Scientist: The target is a peptidase M23-like protein from Archangiaceae: MKTAWRFNAALLVSVTTLLGGSGARADGTNPYHLEANVVSPFDYTGVVTSPAPYHHVVFGGDTSFDVAIQGMSTGGQKVWFDVRPISPATDIRGVILSGGANARVPACANGNPASGGYVVQVEVQAYHLGTWTPIGWVKYAHVDNINVNNGAVIPKAFSFATASWNYDGSCSTAPHVHMEPYNYRHYACYTNRSPFAYYDTLARVGGGRLGLQQCP

The starting nanobody, numbered sequentially along its chain: QVQLVESGGGSVQPGESLRLSCQASGRLSDLNSVAWYRQAPGKQRELVARIPDDGRTHYGDSAWGRFTISRDNTRNTVYLQMTSLNVEDTAVYYCNGIKFDGVVPSGGEAYWGRGTQVTVSS

Co-folded model of the target and the binder:
């Protein structure tokens, strides 16, 4: 549980107490430094329309980037939780932490899903030696038709939503998916690969990276 | 720069039909998306219908099965044909246009009309 214990944040002020968040990130134990590739959310060739690390981080992740399907409208197309294990992990699953169909979360700050659809937070859990370890999460914003409830467990390649048709220019100007990865212990990395095939890595979560950086 | 002007609103009784028009001052074909939104008093604005430049239309839940969006590039106009109207359709209807910054949208310009009132009363 990420408790905002900010004792004397004033002193630290900004940083130390940071210990809820300063040197170590909350709620993660990942002793084997398990990690996973966050792969394209699309069935088709995609492009990065707004690259990390300078794209706007709005949902509490490490970084963010926007992606769209090349050569056709992204609106109405399947959005996949597609996250693949990296050895020594042998499997991945997702857990819907927030934004499931039973408690949808508008993606835009104005709170109106007609402006930019919804956002879903999917925890990434890696399997190793009989244990599922939470290693981070990905938020997928500007989605509709969410077919999973909070608390649902989904396999490593599962279509949980479609890209939204809701964009009015206020927070979303075109059909796309905003992706925002977060690593519990250390920082997620990003690739900015563009164009990308359906199997290409866009980010990694888990592992031991101490700072936000491009994936090796 | 594009200006959008809605027309065709008015007062009707339940079960009747209306056709709204959204006329563009520039070339309609320069817009990557045209949509109708509506806002009833005290409610959030909601998507009614969208017609992107590829012609693949989409309807919001409130419009499904009753409304039809269409585009006429020669008249520079997008229409919303509304049928089987009921009191819950009473709202200001707005035309929204979006022009993408490039071939693959990463940003763009949004244009809004001033709206046209539709009132359905028994």
């Amino acid at each position: 549980m990420k408790t905002a214990w900010r004792f004397n944040a004033a002193l630290l002020v900004s940083v130390t107490t940071l210990l809820g968040g300063s040197g170590a990130r909350a709620d993660g134990t990942n002793p084997y430094h398990l990690e996973a590739n966050v792969v394209s959310p699309f069935d088709y060739t995609g492009v990065v329309t707004s690259p990390a690390p300078y794209h706007h981080v709005v949902f509490g992740g490490d970084t963010s980037f926007d992606v769209a399907i090349q050569g056709m409208s992204t609106g109405g197309q399947k959005v996949w939780f597609d996250v693949r294990p990296i050895s020594p992990a042998t499997d991945i699953r997702g857990v819907i932490l927030s934004g499931g169909a039973n408690a949808r979360v508008p993606a835009c700050a104005n709170g109106n899903p007609a402006s930019g659809g919804y956002v879903v937070q999917v925890e990434v859990q890696a399997y190793h030696l009989g244990t599922w370890t939470p290693i981070g999460w990905v938020k997928y914003a500007h989605v509709d038709n969410i077919n999973v409830n909070n608390g649902a467990v989904i396999p490593k390649a599962f279509s949980f939503a479609t890209a939204s048709w809701n964009y009015d220019g206020s927070c979303s100007t075109a059909p796309h998916v905003h992706m925002e990865p977060y690593n519990y212990r250390h920082y997620a990395c990003y690739t900015n690969r563009s164009p990308f095939a359906y199997y290409d890595t866009l980010a990694r979560v888990g592992g031991g990276r101490l700072g936000l950086q491009q994936c090796p | 720069q594009v200006q959008l002007v809605e027309s065709g609103g008015g007062s009707v009784q339940p079960g009747e039909s209306l056709r709204l028009s959204c006329q563009a001052s520039g070339r309609l074909s320069d817009l990557n998306s045209v949509a109708w939104y509506r806002q009833a008093p005290g409610k959030q604005r909601e998507l009614v219908a969208r017609i992107p430049d590829d012609g693949r239309t989409h309807y919001g839940d409130s419009a499904w099965g009753r409304f039809t969006i269409s585009r006429d590039n020669t008249r520079n106009t997008v229409y919303l044909q509304m049928t089987s109207l009921n009191v819950e359709d009473t709202a200001v209807y707005y035309c929204n246009g979006i022009k993408f910054d490039g071939v693959v949208p990463s940003g763009g310009e949004a244009y809004w009309g001033r709206g046209t009132q539709v009132t359905v009363s028994s």

Colleague: Structures and outcomes alike are computed predictions, with nothing measured in a lab.

Scientist: With Phe100 to Leu and Ser106 to Thr in the binder's CDR3, does it attach better?

Colleague: Yes, it is predicted to. Phe100 rests on the target's Ala174, whereas Leu also reaches Thr173. Thr106 keeps serine's contact with the target's Thr49 and adds Ser50, although the binder's Pro105 loses Ala174. Both branched side chains may fit more snugly, and the pair becomes the parent sequence.

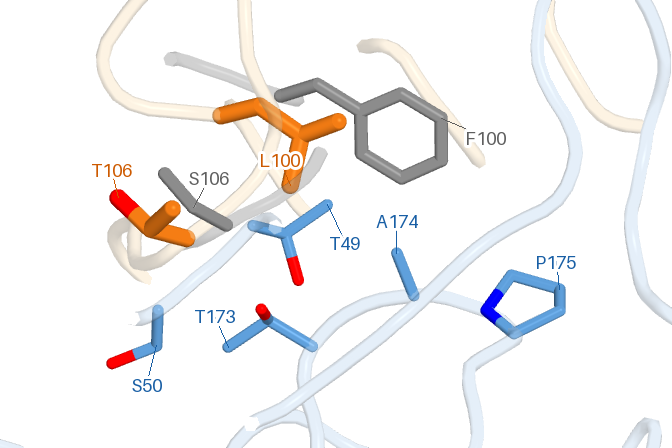
Phe100 to Leu and Ser106 to Thr, with old side chains gray, new ones orange, and target residues including Thr49, Ser50, Thr173 and Ala174 blue. In every panel, a dashed line is a polar contact in that particular model; the description keeps to bonds found in a majority of the models.

Scientist: Is Arg56 to Phe in CDR2, with Val103 to Glu in CDR3, an improvement or a regression?

Colleague: A predicted improvement. Arg56 only grazes the target's Ser73 and Trp165, while Phe settles against Trp165, plausibly a good aromatic pairing. Neither residue at 103 makes lasting contact, though Glu could contribute indirectly. Both mutations join the parent sequence.

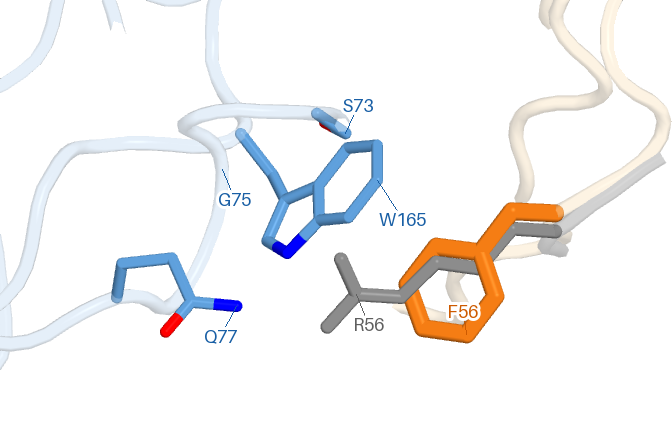
Arg56 to Phe near the target's Ser73 and Trp165.

Scientist: Do Leu100 to Val and Val104 to Ile, both in CDR3, make the binder stickier?

Colleague: No, less sticky in the model. Val100 hardly reaches the target's Thr173, which Leu lies against, and Ile104 loses valine's contact with the target's Thr49. Either loss could be responsible.

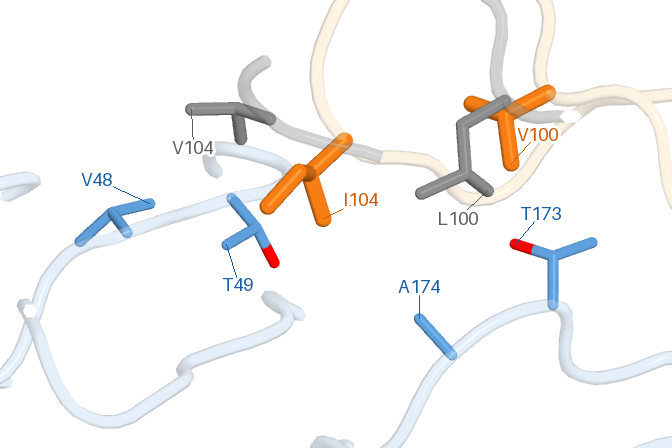
Leu100 to Val and Val104 to Ile near the target's Thr49 and Thr173.

Scientist: Would Ser33 to His in CDR1 and His58 to Arg in CDR2 strengthen the grip?

Colleague: No, the predicted grip is far weaker. In the parent sequence, Ser33 brushes the target's Tyr167 and His58 leans on its Trp165. The mutant has no reliable placement, so crowding at 33 and losing the ring at 58 are only possible explanations.

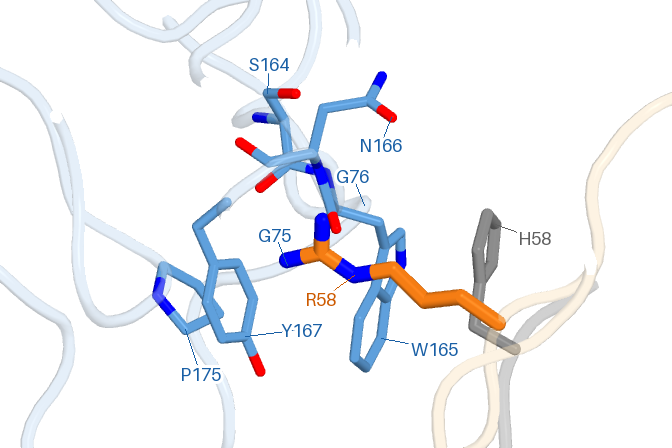
His58 to Arg, overlaid on the parent pose near the target's Trp165 and Tyr167.

Scientist: Any binding benefit from Asn96 to Tyr and Ala110 to Thr in CDR3?

Colleague: None, the pair is a large predicted liability. Asn96 hydrogen-bonds to the backbone of the target's Asp168, and Ala110 sits against its Gly169. The new contacts are uncertain, but larger side chains may not fit so close to the target's main chain.

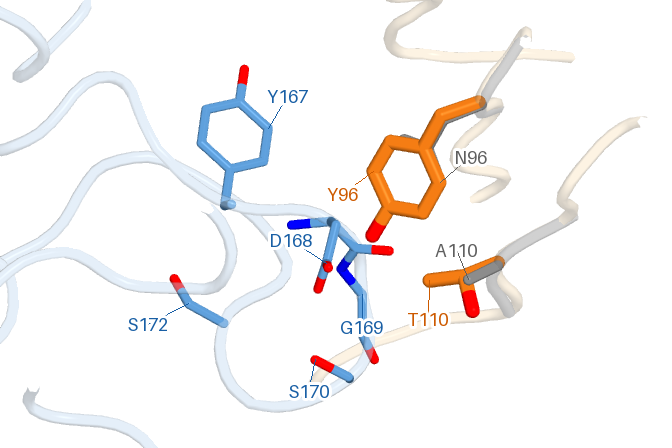
Asn96 to Tyr and Ala110 to Thr, overlaid on the parent pose near the target's Asp168 and Gly169.

Scientist: Is the effect of Ser33 to His with Val104 to Ile positive, negative or null?

Colleague: Strongly negative for predicted affinity. Ser33 skims the target's Tyr167 and Val104 meets its Thr49, but the mutant cannot be positioned with confidence. Both mutants carrying His33 fall sharply, hinting at little room there, though neither isolates it.

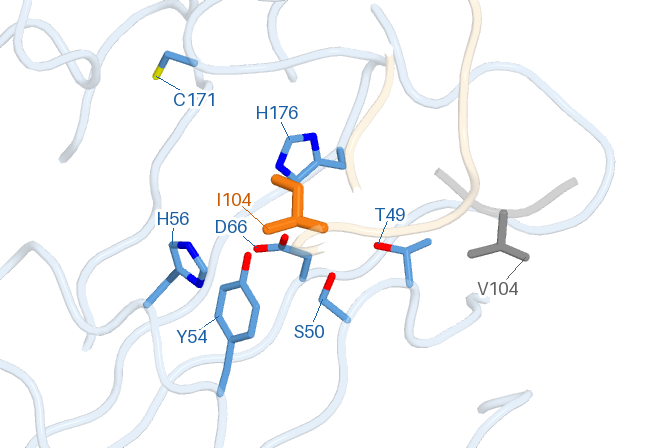
Val104 to Ile, overlaid on the parent pose near the target's Thr49 and Ser50.

Scientist: After Phe56 to Asn in CDR2 and Pro105 to Phe in CDR3, does the binder attach better?

Colleague: No, about as before in the prediction. Asn56 gives up most of the contact with the target's Trp165. Phe105 keeps the target's Thr49 and trades Ala174, which proline touches in this parent, for Asp66 and His176. A gain may offset a loss, or neither may matter much. The parent sequence stays.

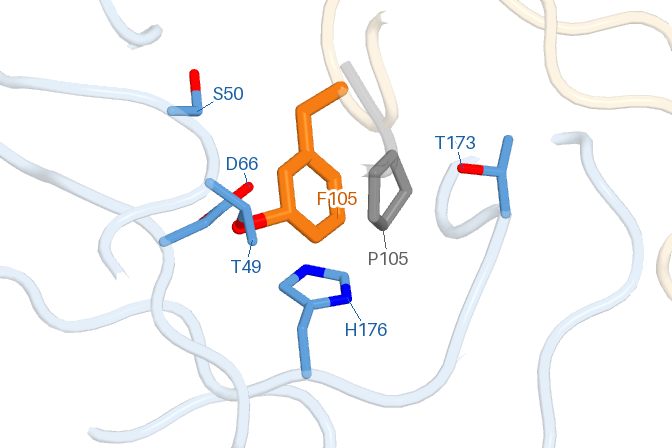
Pro105 to Phe near the target's Thr49, Asp66 and His176, with the parent laid onto the mutant's pose.

Scientist: Is His58 to Ser with Val104 to Ile an improvement or a regression?

Colleague: A large predicted regression. His58 and Val104 lie against the target's Trp165 and Thr49 respectively. No dependable pose emerges for the mutant, but serine is probably too small to cover the tryptophan as a ring does.

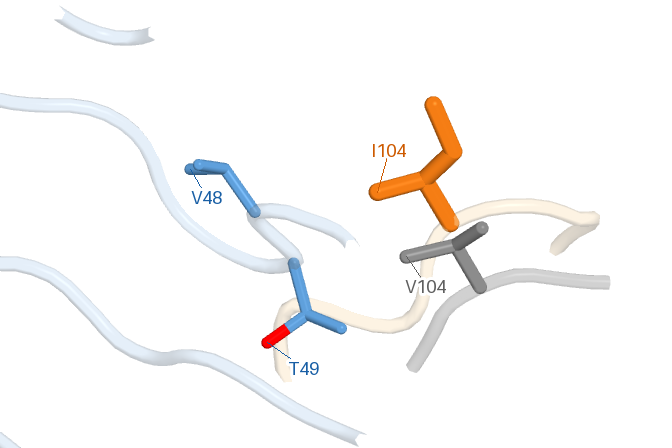
Val104 to Ile, overlaid on the parent pose near the target's Val48 and Thr49.

Scientist: Do Arg50 to Tyr in CDR2 and Gly107 to Ser in CDR3 make it stickier?

Colleague: No, it is modelled as far less sticky. Arg50 lies against the target's Trp165 and Tyr167 and hydrogen-bonds to the backbone of both, while Gly107 only grazes the target's Thr173. The mutant's placement is unclear, but tyrosine is unlikely to reproduce arginine's double bonding role.

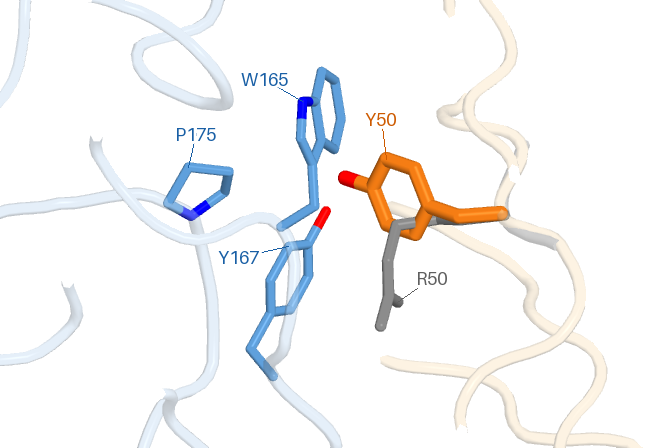
Arg50 to Tyr, overlaid on the parent pose near the target's Trp165 and Tyr167.

Scientist: Would reverting Phe56 to Arg and Leu100 to Phe strengthen the grip?

Colleague: No, it greatly weakens the computed grip. Arg56 still meets the target's Trp165 and even adds a hydrogen bond to its Gly75 backbone. Phe100 touches the target's Ala174 instead of Thr173. That shift may hurt, but the contacts don't explain so large a drop.

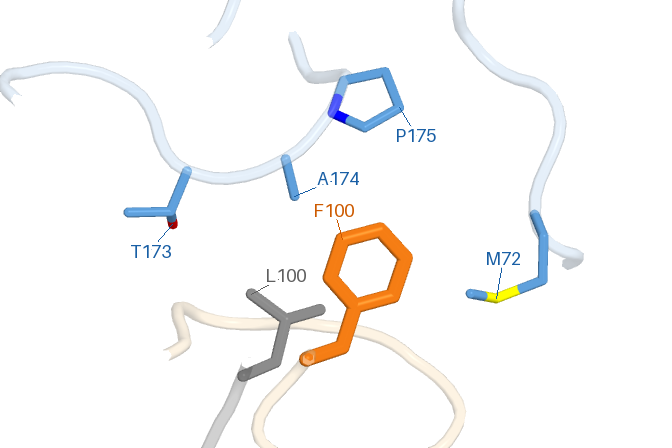
Leu100 to Phe near the target's Thr173 and Ala174.

Scientist: Any benefit from Arg50 to Met and Phe56 to Met in CDR2?

Colleague: None, they are predicted to be a severe liability. Both original residues contact the target's Trp165, and the mutant finds no trustworthy pose. Methionine is long and flexible but cannot donate arginine's hydrogen bonds, which I suspect is the greater loss.

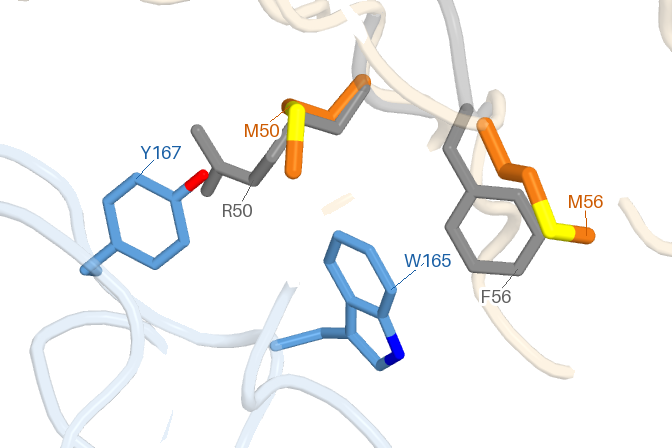
Arg50 to Met and Phe56 to Met, overlaid on the parent pose near the target's Trp165 and Tyr167.

Scientist: Is Leu100 to Phe with Val104 to Ile positive, negative or null?

Colleague: Negative for predicted affinity. Ile104 keeps valine's contact with the target's Thr49 here, while Phe100 again exchanges Thr173 for Ala174. Leucine may reach Thr173 better than either Val or Phe, although Ile104 could share the blame.

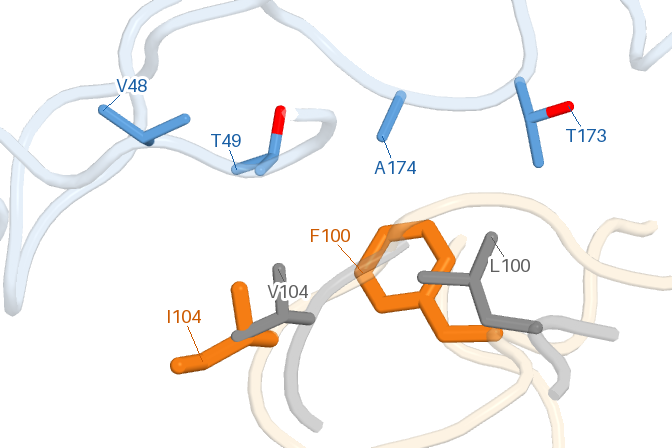
Leu100 to Phe and Val104 to Ile near the target's Thr49, Thr173 and Ala174.

Scientist: With Pro52 to Phe in CDR2 and Asn96 to Lys in CDR3, does it attach better?

Colleague: No, it is expected to attach far less well. Pro52 lightly touches the target's Trp165 and Tyr167, and Asn96 bonds to its Asp168 backbone. The mutant's pose is unresolved. Lysine might seem suited to an aspartate, but a short amide probably fits that backbone better. Phe52 could also be too bulky.

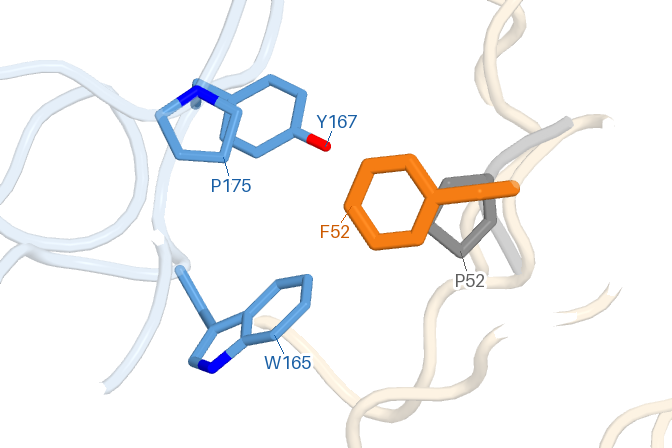
Pro52 to Phe, overlaid on the parent pose near the target's Trp165 and Tyr167.

Scientist: Is Arg50 to Tyr with His58 to Val, both in CDR2, an improvement or a regression?

Colleague: A steep regression in the model, with no credible placement. It removes both the arginine that bonds to the target's Trp165 and Tyr167 and a ring resting on Trp165. Either loss could destabilize this patch.

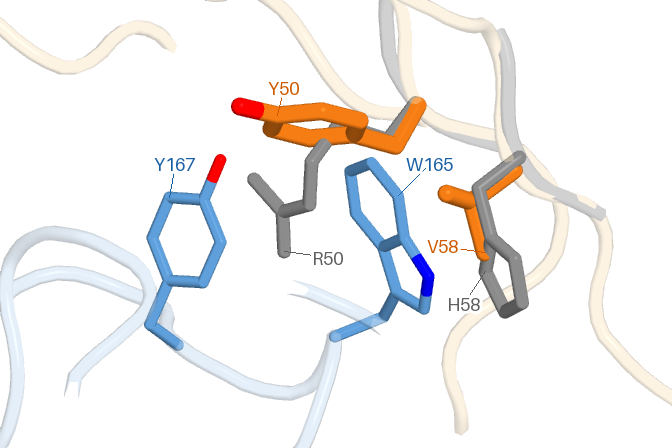
Arg50 to Tyr and His58 to Val, overlaid on the parent pose near the target's Trp165 and Tyr167.

Scientist: Do Pro52 to Ile and His58 to Tyr in CDR2 make the binder stickier?

Colleague: Yes, stickier by prediction. Ile52 presses against the target's Trp165, which proline only skims, and Tyr58 maintains that residue's contact with a larger ring. The binder's framework Leu47 also gains contact with the target's Asn166. Fuller hydrophobic cover of the tryptophan may explain the gain, and both mutations are kept.

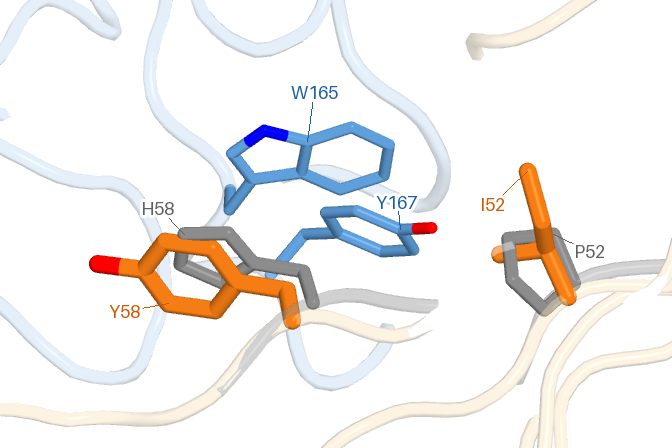
Pro52 to Ile and His58 to Tyr near the target's Trp165 and Tyr167.

Scientist: Which design comes out best overall?

Colleague: That one, carrying Ile52, Phe56, Tyr58, Leu100, Glu103 and Thr106. Its predicted binding is far better than the start's, with moderate confidence in the interface. Its sequence is: QVQLVESGGGSVQPGESLRLSCQASGRLSDLNSVAWYRQAPGKQRELVARIIDDGFTYYGDSAWGRFTISRDNTRNTVYLQMTSLNVEDTAVYYCNGIKLDGEVPTGGEAYWGRGTQVTVSS

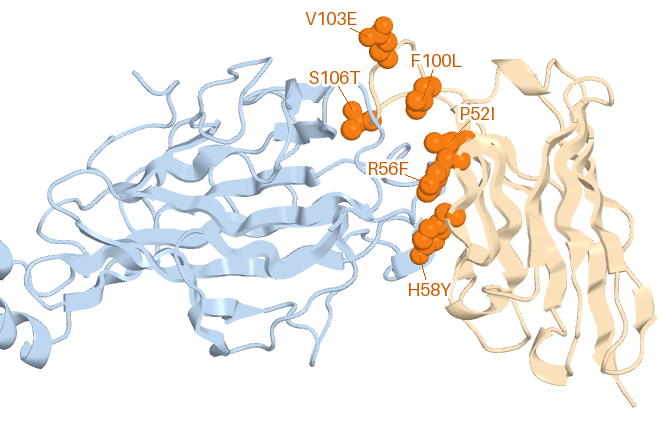
The final complex, with the target pale blue, the binder pale orange and the mutated side chains as orange spheres.

Scientist: What does this target want from a binder?

Colleague: The predictions favor hydrogen bonds to its loop backbone, surrounded by hydrophobic packing. Keep the binder's Arg50 and Asn96, which bond to the target's Trp165, Tyr167 and Asp168. Cover Trp165 with a branched aliphatic residue at 52 and aromatic rings at 58 and, less certainly, 56.

In CDR3, Ile98 and Leu100 supply nonpolar contact around the target's Thr173, while the backbone of binder residues 105 to 107 hydrogen-bonds to it. The unvaried framework contributes too: Tyr37 and Gln44 bond to the target's backbone, Arg45 forms a salt bridge with the target's Asp168, and Trp112 lies against that aspartate.

The predictions argue against replacing Arg50 or Asn96, removing the ring at 58, putting Val or Phe at 100, or introducing His33 or Ile104. All mutations come in pairs, so each individual preference remains an inference.